Mutating a helical minibinder against the methyltransferase RlmH

Target, bacterial ribosomal RNA large subunit methyltransferase H: MIINIISIGKIKEPYIKDAVLEYKKRLGPYVKIKELELKAESFGADIKEKVKKIEGERLLKSLEKYNKENIFLLDENEKEYSSIGFSRLLESKDELVFVVAGSLGWSDDLRQSSFKKISLSKMTFPHELARLLLFEQIYRGVTIIKGKDYHY

Starting binder, 76 residues: HRTKKEEKELQEKKKKLKQMKKEYPYNEKMFKRIIKETKDKKLKKVLKKAKTQYMKNYAKQIKALEKEIKEMEAAG

Predicted starting complex, target first:
Amino acid sequence: MIINIISIGKIKEPYIKDAVLEYKKRLGPYVKIKELELKAESFGADIKEKVKKIEGERLLKSLEKYNKENIFLLDENEKEYSSIGFSRLLESKDELVFVVAGSLGWSDDLRQSSFKKISLSKMTFPHELARLLLFEQIYRGVTIIKGKDYHY
Amino acid sequence: HRTKKEEKELQEKKKKLKQMKKEYPYNEKMFKRIIKETKDKKLKKVLKKAKTQYMKNYAKQIKALEKEIKEMEAAG
């Protein structure tokens, strides 16, 4: 099972980085995690829409090589997956691609795209917490899969 | 008096402040939930440290932003 995580920007908080690392260590025997951190653009109040467009174009280009059916945008406006539902998603495919928006959110091109969208929480989180939550949900989903294999 | 650019910056900072104050309790609740549901003792300990430091820095950012806004309002 291969999980690709494509995100805009870096995790800056050192203890968030440490927590993500601990999840990755525990996931390693079961999942190959590939991360791509795309460049975040500089900020100015008067250029936000331009920045979103540039970041969206980078995301779209990075997604060209993947099967569209394997790509999921994390979007809090969508119906939240249960832990069991998410574990079934993880089990259903050999390769998955999760996309985490930058701090400015989705470009119009991505919002209007036909890519599948999922929510892991009803609340909007800052970029770093959204990435931490994604790892926690993957960890939980893999734990559920392992429990099923033991008794099924 | 504030220029158009300065007024736009002030309004963006106020919007950010309002959003950060709204998000603070939900960020804390998310950490509490994942810590409670984590059985692995070392991972739980790392998550507790992440919560403590993240929430502390988040609160500092809120206070710093409040100060910036007050200063900009006093200058205009």

The site was mostly helical, with a hydrophobic patch formed by target I16, Y23, F125, L129, L132 and L133, and with target E22, K25, R26, E136 and R140 supplying charge. Binder helix 1 laid M30 and F31 on the patch, helix 2 ran along the target from E13 to R26, and D40 in the binder's loop formed a salt bridge with target R26. All structures and outcomes here were computed, and none was measured at the bench. Each mutant was made from the working design, the best so far, beginning with the starting binder.

1. E37->Q and Q53->S changed a glutamate that paired with target R140 near the like-charged E136, and a glutamine resting on target Y15. The predicted effect was neutral, and neither was kept. Q37 hydrogen-bonded to target R140, while S53 held Y15 and hydrogen-bonded to target E13. Losing a salt bridge and a repulsion together may have been an even trade.

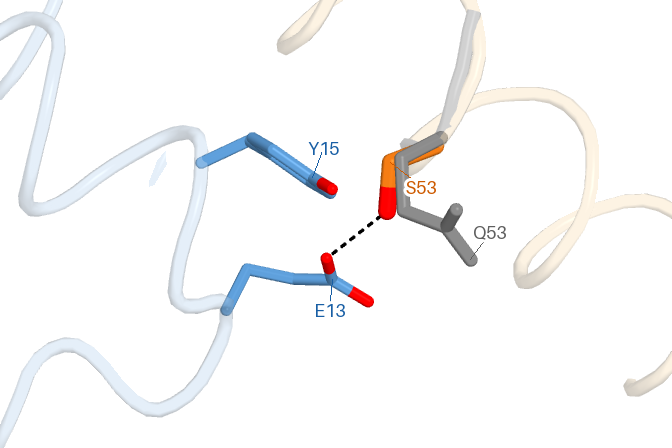
Q53->S beside target E13 and Y15, with the old side chain gray, the new one orange and target residues blue. Throughout, dashed lines are the polar contacts of just the one model drawn; some don't hold up in repeat predictions, and the text doesn't count them.

2. E12->Q and L47->M replaced a residue grazing target A45 and a leucine set against target Y23. By the score, this mutant tied with the working design, which stayed. M47 reached target L132 as well as Y23, but binder F31 lost L132, and N27 and M30 lost target L129. The packing seemed to have been redistributed with no net gain.

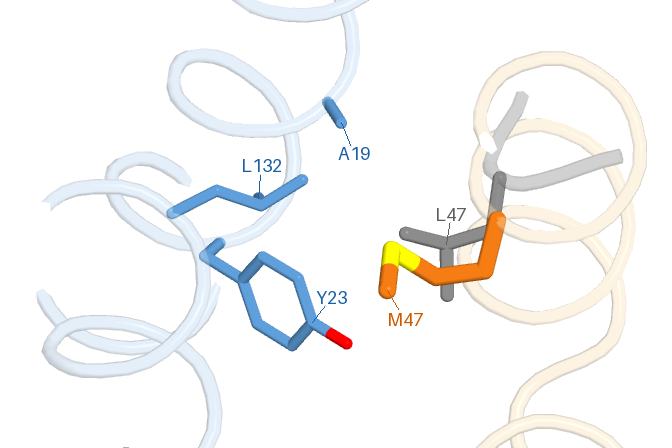
L47->M with target A19, Y23 and L132.

3. K8->R exchanged one basic residue for another where the binder only brushed target A45 and D46. Predicted binding was about the same, so lysine stayed. The arginine found no lasting partner, probably because it lay at the fringe of the site.

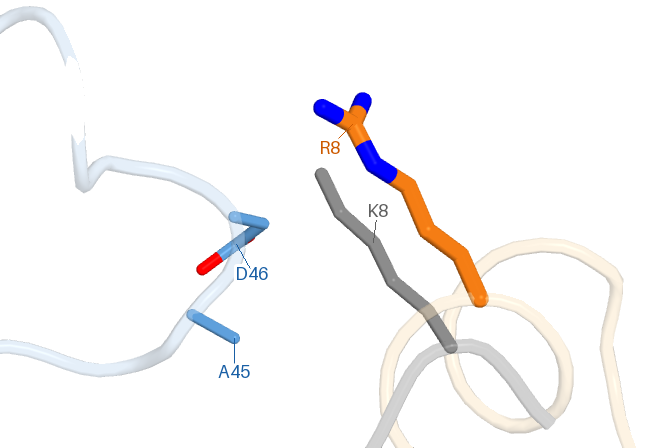
K8->R near target A45 and D46.

4. E12->R reversed the charge of the residue skimming target A45. It was expected neither to help nor to hurt, and was dropped. Arginine touched A45 just as lightly, which suggested that charge mattered little at so loose a contact.

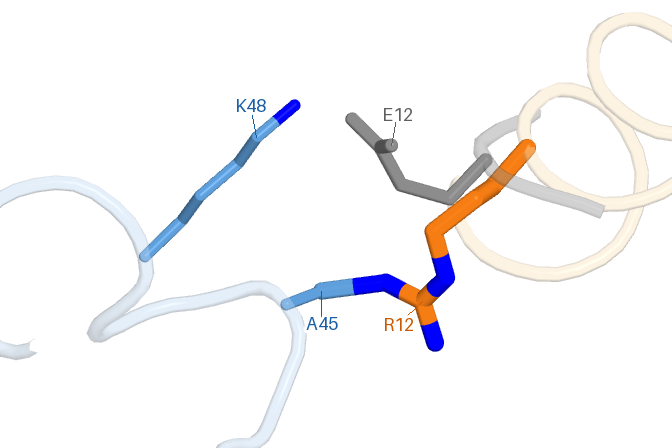
E12->R near target A45 and K48.

5. Y54->F removed the hydroxyl from a helix 2 ring lying on target I16 and L129. The mutant came out level by the score and was not adopted. Phenylalanine kept both contacts and added target P126, so the ring, more than the hydroxyl, appeared to do the work.

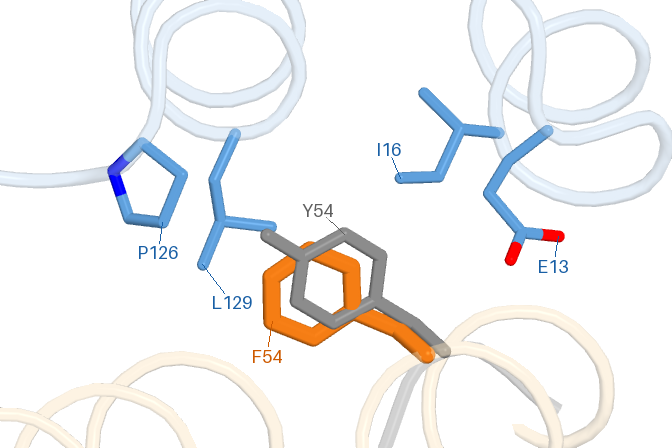
Y54->F among target E13, I16, P126 and L129.

6. F31->P replaced the helix 1 aromatic seated on target I16, L129 and L132. This mutant was predicted to bind far worse and was discarded. Proline made no stable contact with the target, and binder N27 and M30 lost target L129 and L133, respectively. Proline both removes a large hydrophobic surface and disrupts helical hydrogen bonding, and either could have caused the drop.

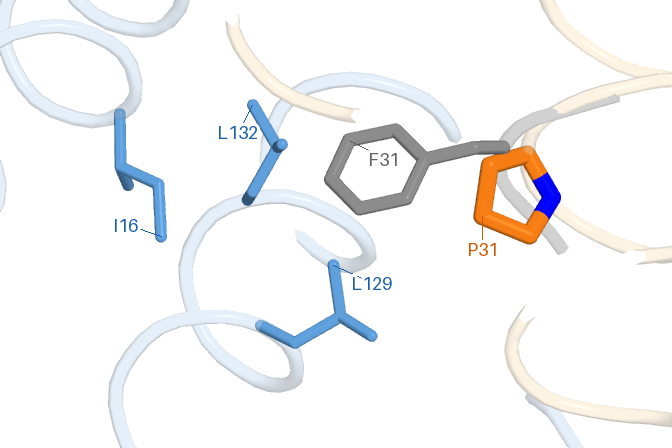
F31->P opposite target I16, L129 and L132.

7. L47->M and A50->R altered helix 2 residues that touched target Y23 and Y15, respectively. The predicted effect was strongly negative, and the pair was rejected. The binder could no longer be placed reliably, leaving no contacts to read. Since L47->M had been tolerated in mutant 2, suspicion fell on a long, charged arginine crowding a space suited to alanine, though A50->R was never tested alone.

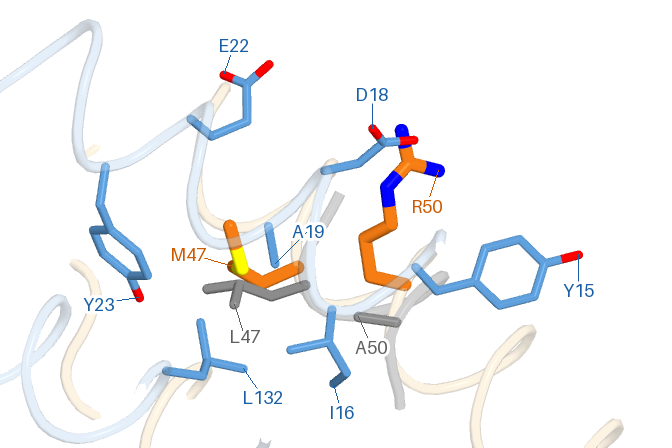
L47->M and A50->R with target Y15, I16, A19, Y23 and L132.

8. M30->E and K42->E put acids in place of a methionine on target F125, L129 and L133 and a lysine close to target K25. Predicted binding hardly moved, and the working design stood. E30 only skirted target S121, K122 and L133, and E42 grazed target R26. The contacts did not explain why losing the methionine's packing cost so little.

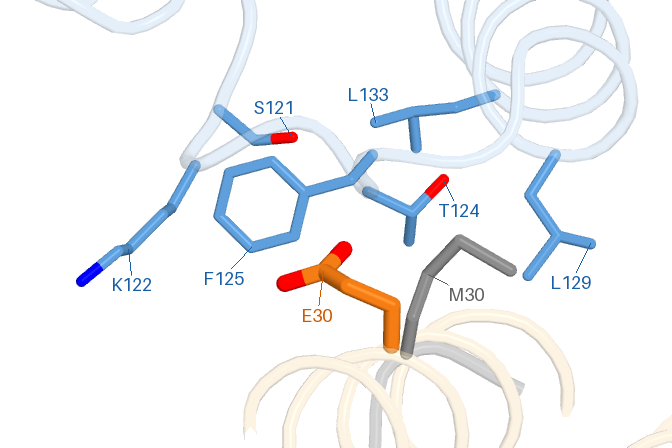
M30->E with target S121, K122, F125, L129 and L133.

9. E12->D and Y26->A shortened the acid near target A45 and cut back a tyrosine leaning on target M123. The mutant was neither superior nor inferior by the score and was set aside. D12 had no persistent contact, while alanine still reached M123, implying that the ring had contributed little.

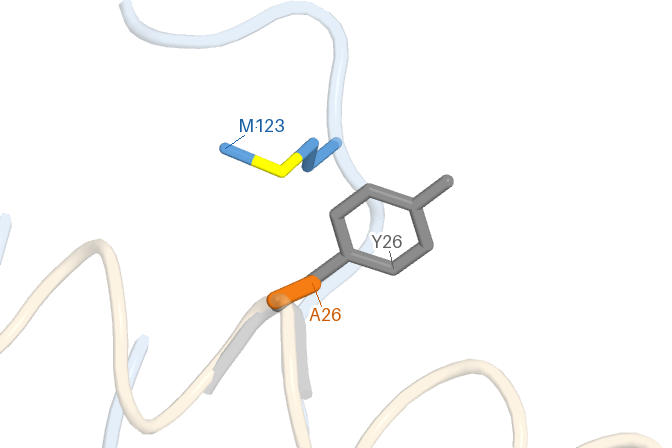
Y26->A beside target M123.

10. K42->E and Y58->F changed the lysine near target K25 and a tyrosine just touching target P126. No real change in binding was predicted, and neither was retained. E42 brushed target R26, and F58 had no regular partner. Any repulsion between the two lysines had probably been weak, as is common for charges exposed to water.

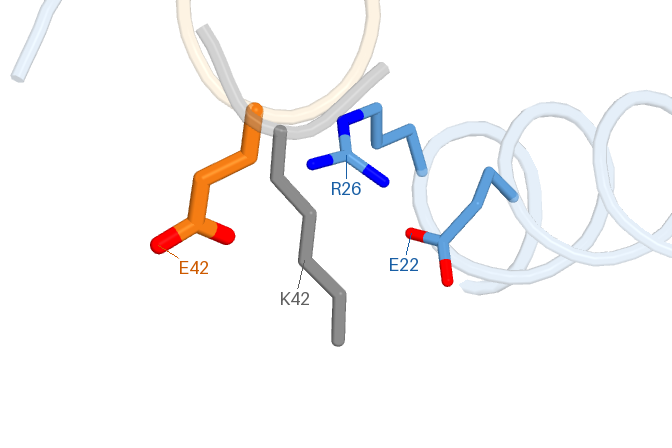
K42->E near target E22 and R26.

11. I34->V and K49->R were conservative swaps at residues contacting target E136 and Y15, respectively. Their predicted effect was negligible, leaving the working design as it was. Each new side chain kept its predecessor's partner, which likely accounted for the tie.

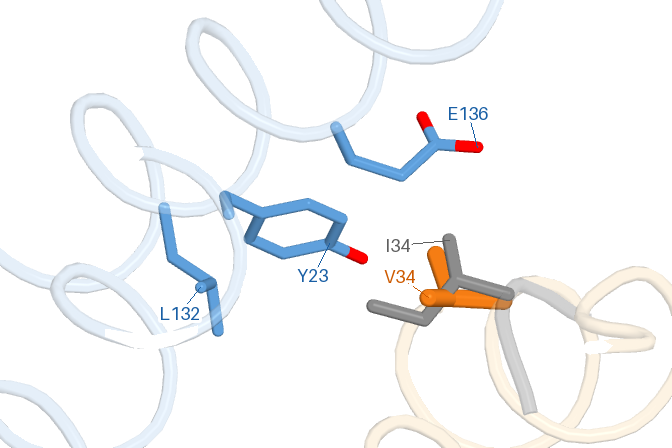
I34->V with target Y23, L132 and E136.

12. Y54->W enlarged the ring on target I16 and L129. The mutant was predicted to bind better and became the working design. Tryptophan held both residues and extended to target E13, P126 and E128. Phenylalanine had also reached P126 without benefit, so the gain plausibly came from the broader indole spanning more of both target segments.

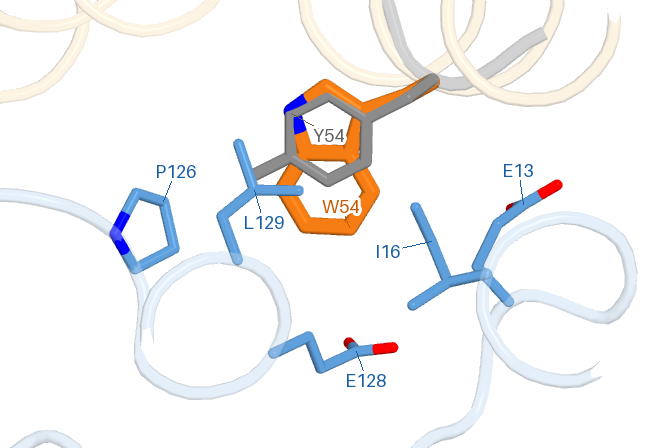
Y54->W among target E13, I16, P126, E128 and L129.

13. N27->S and Q53->K, added to the W54 design, changed residues then touching target L129 and Y15, respectively. The result was superior by the score, and both were carried forward. S27 only lightly met target F125, P126 and L129, and K53 stayed on Y15. Nearby, binder E23 gained target P126, and binder Y26 gained target T124 and F125. A smaller residue 27 may have let helix 1 settle against that loop, but neither mutation was isolated.

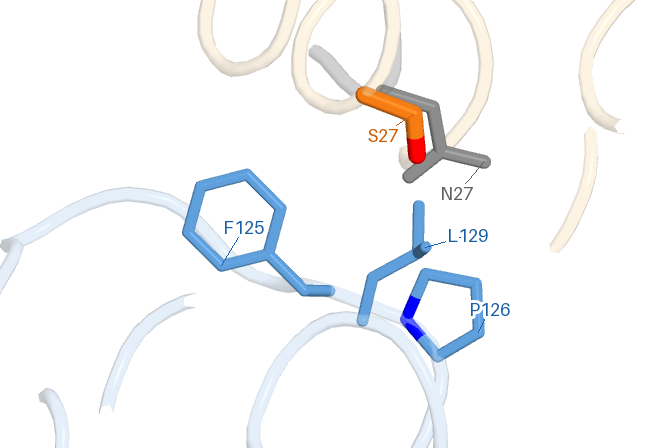
N27->S facing target F125, P126 and L129.

14. E12->D and E23->Q altered two helix 1 glutamates: the first now lay on target A45 and formed a salt bridge with K48, and the second covered target T124, F125 and P126. The pair was expected to make little difference and was not kept. D12 lost the salt bridge, while Q23 preserved the packing and hydrogen-bonded to the backbone of target F125. Either the effects cancelled or both were small.

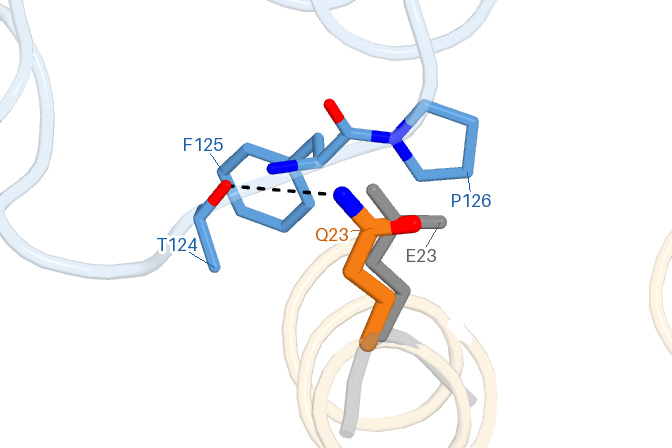
E23->Q against target T124, F125 and P126.

15. E9->D and Y26->Q changed a residue with no consistent target contact and the tyrosine now spread over target M123, T124 and F125. By the score they matched the working design, which was retained. D9 remained unengaged, and Q26 kept M123 and hydrogen-bonded to the backbone of target T124. Apparently a polar side chain could serve here too.

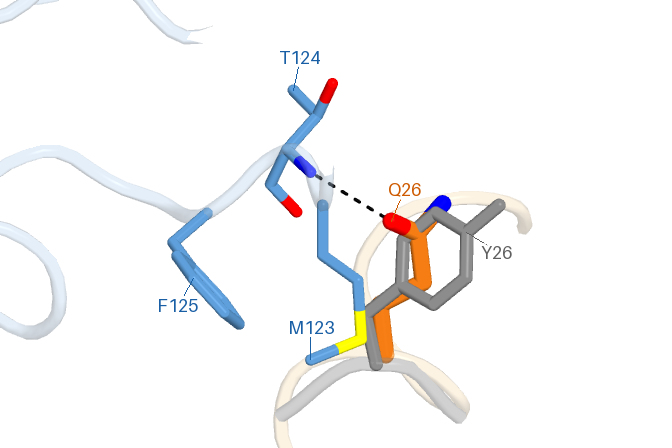
Y26->Q alongside target M123, T124 and F125.

16. E23->Q alone neutralized the glutamate lying across target T124, F125 and P126. Predicted binding was essentially unchanged, so glutamate remained. Glutamine kept the packing and added hydrogen bonds to target T124 and the F125 backbone, which perhaps only replaced bonds to water. Read with mutant 14, this suggested that binder E12's salt bridge was also worth little.

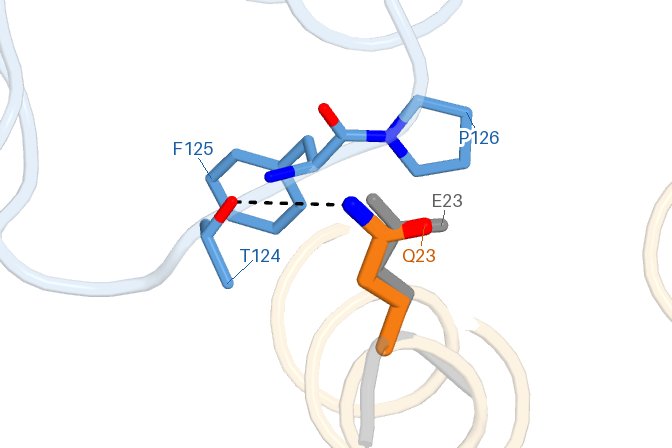
E23->Q with target T124, F125 and P126.

17. Y26->A by itself removed the ring covering target M123, T124 and F125. The mutation was predicted to be neutral and was left out. Alanine still contacted M123 and F125, so the ring seemed dispensable even with its wider footprint on the loop.

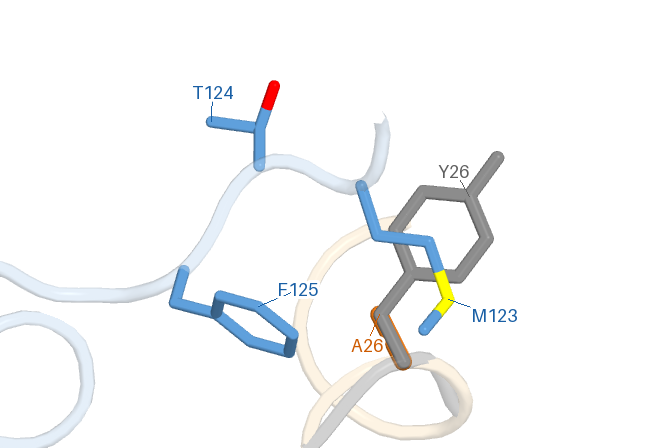
Y26->A next to target M123, T124 and F125.

The best design overall was mutant 13, carrying N27->S, Q53->K and Y54->W. It had a confidently modelled interface and was predicted to bind better than the start.

Final binder: HRTKKEEKELQEKKKKLKQMKKEYPYSEKMFKRIIKETKDKKLKKVLKKAKTKWMKNYAKQIKALEKEIKEMEAAG

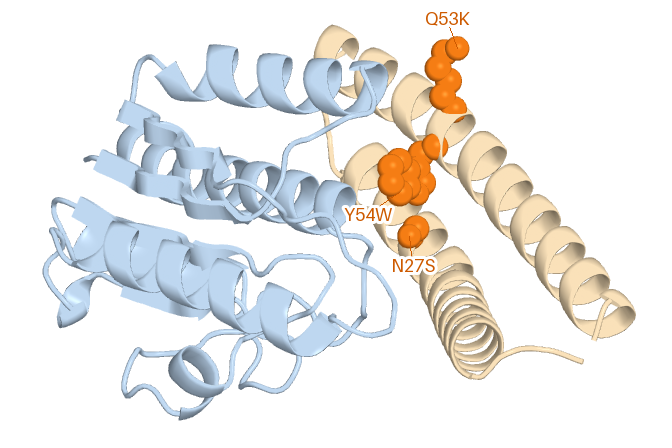
The final complex, with the target pale blue, the binder pale orange and the side chains changed by N27->S, Q53->K and Y54->W as orange spheres.

For this target, the predictions favored large aromatics on the hydrophobic patch: binder F31 against target L129 and L132, and tryptophan at 54 reaching from target I16 to P126 and L129. They also favored serine at 27 together with lysine at 53. Binder L43, V46 and L47 lined the target helix around A19 and Y23, and D40 paired with target R26, although of these only L47 was varied. Binder positions 8, 12, 23, 26 and 42 tolerated the substitutions tried, as did 30 in a double mutant, and extra hydrogen bonds or charge reversals at the rim brought no predicted gain. The things to avoid were proline in place of F31 and, probably, a bulky charged residue in place of binder A50.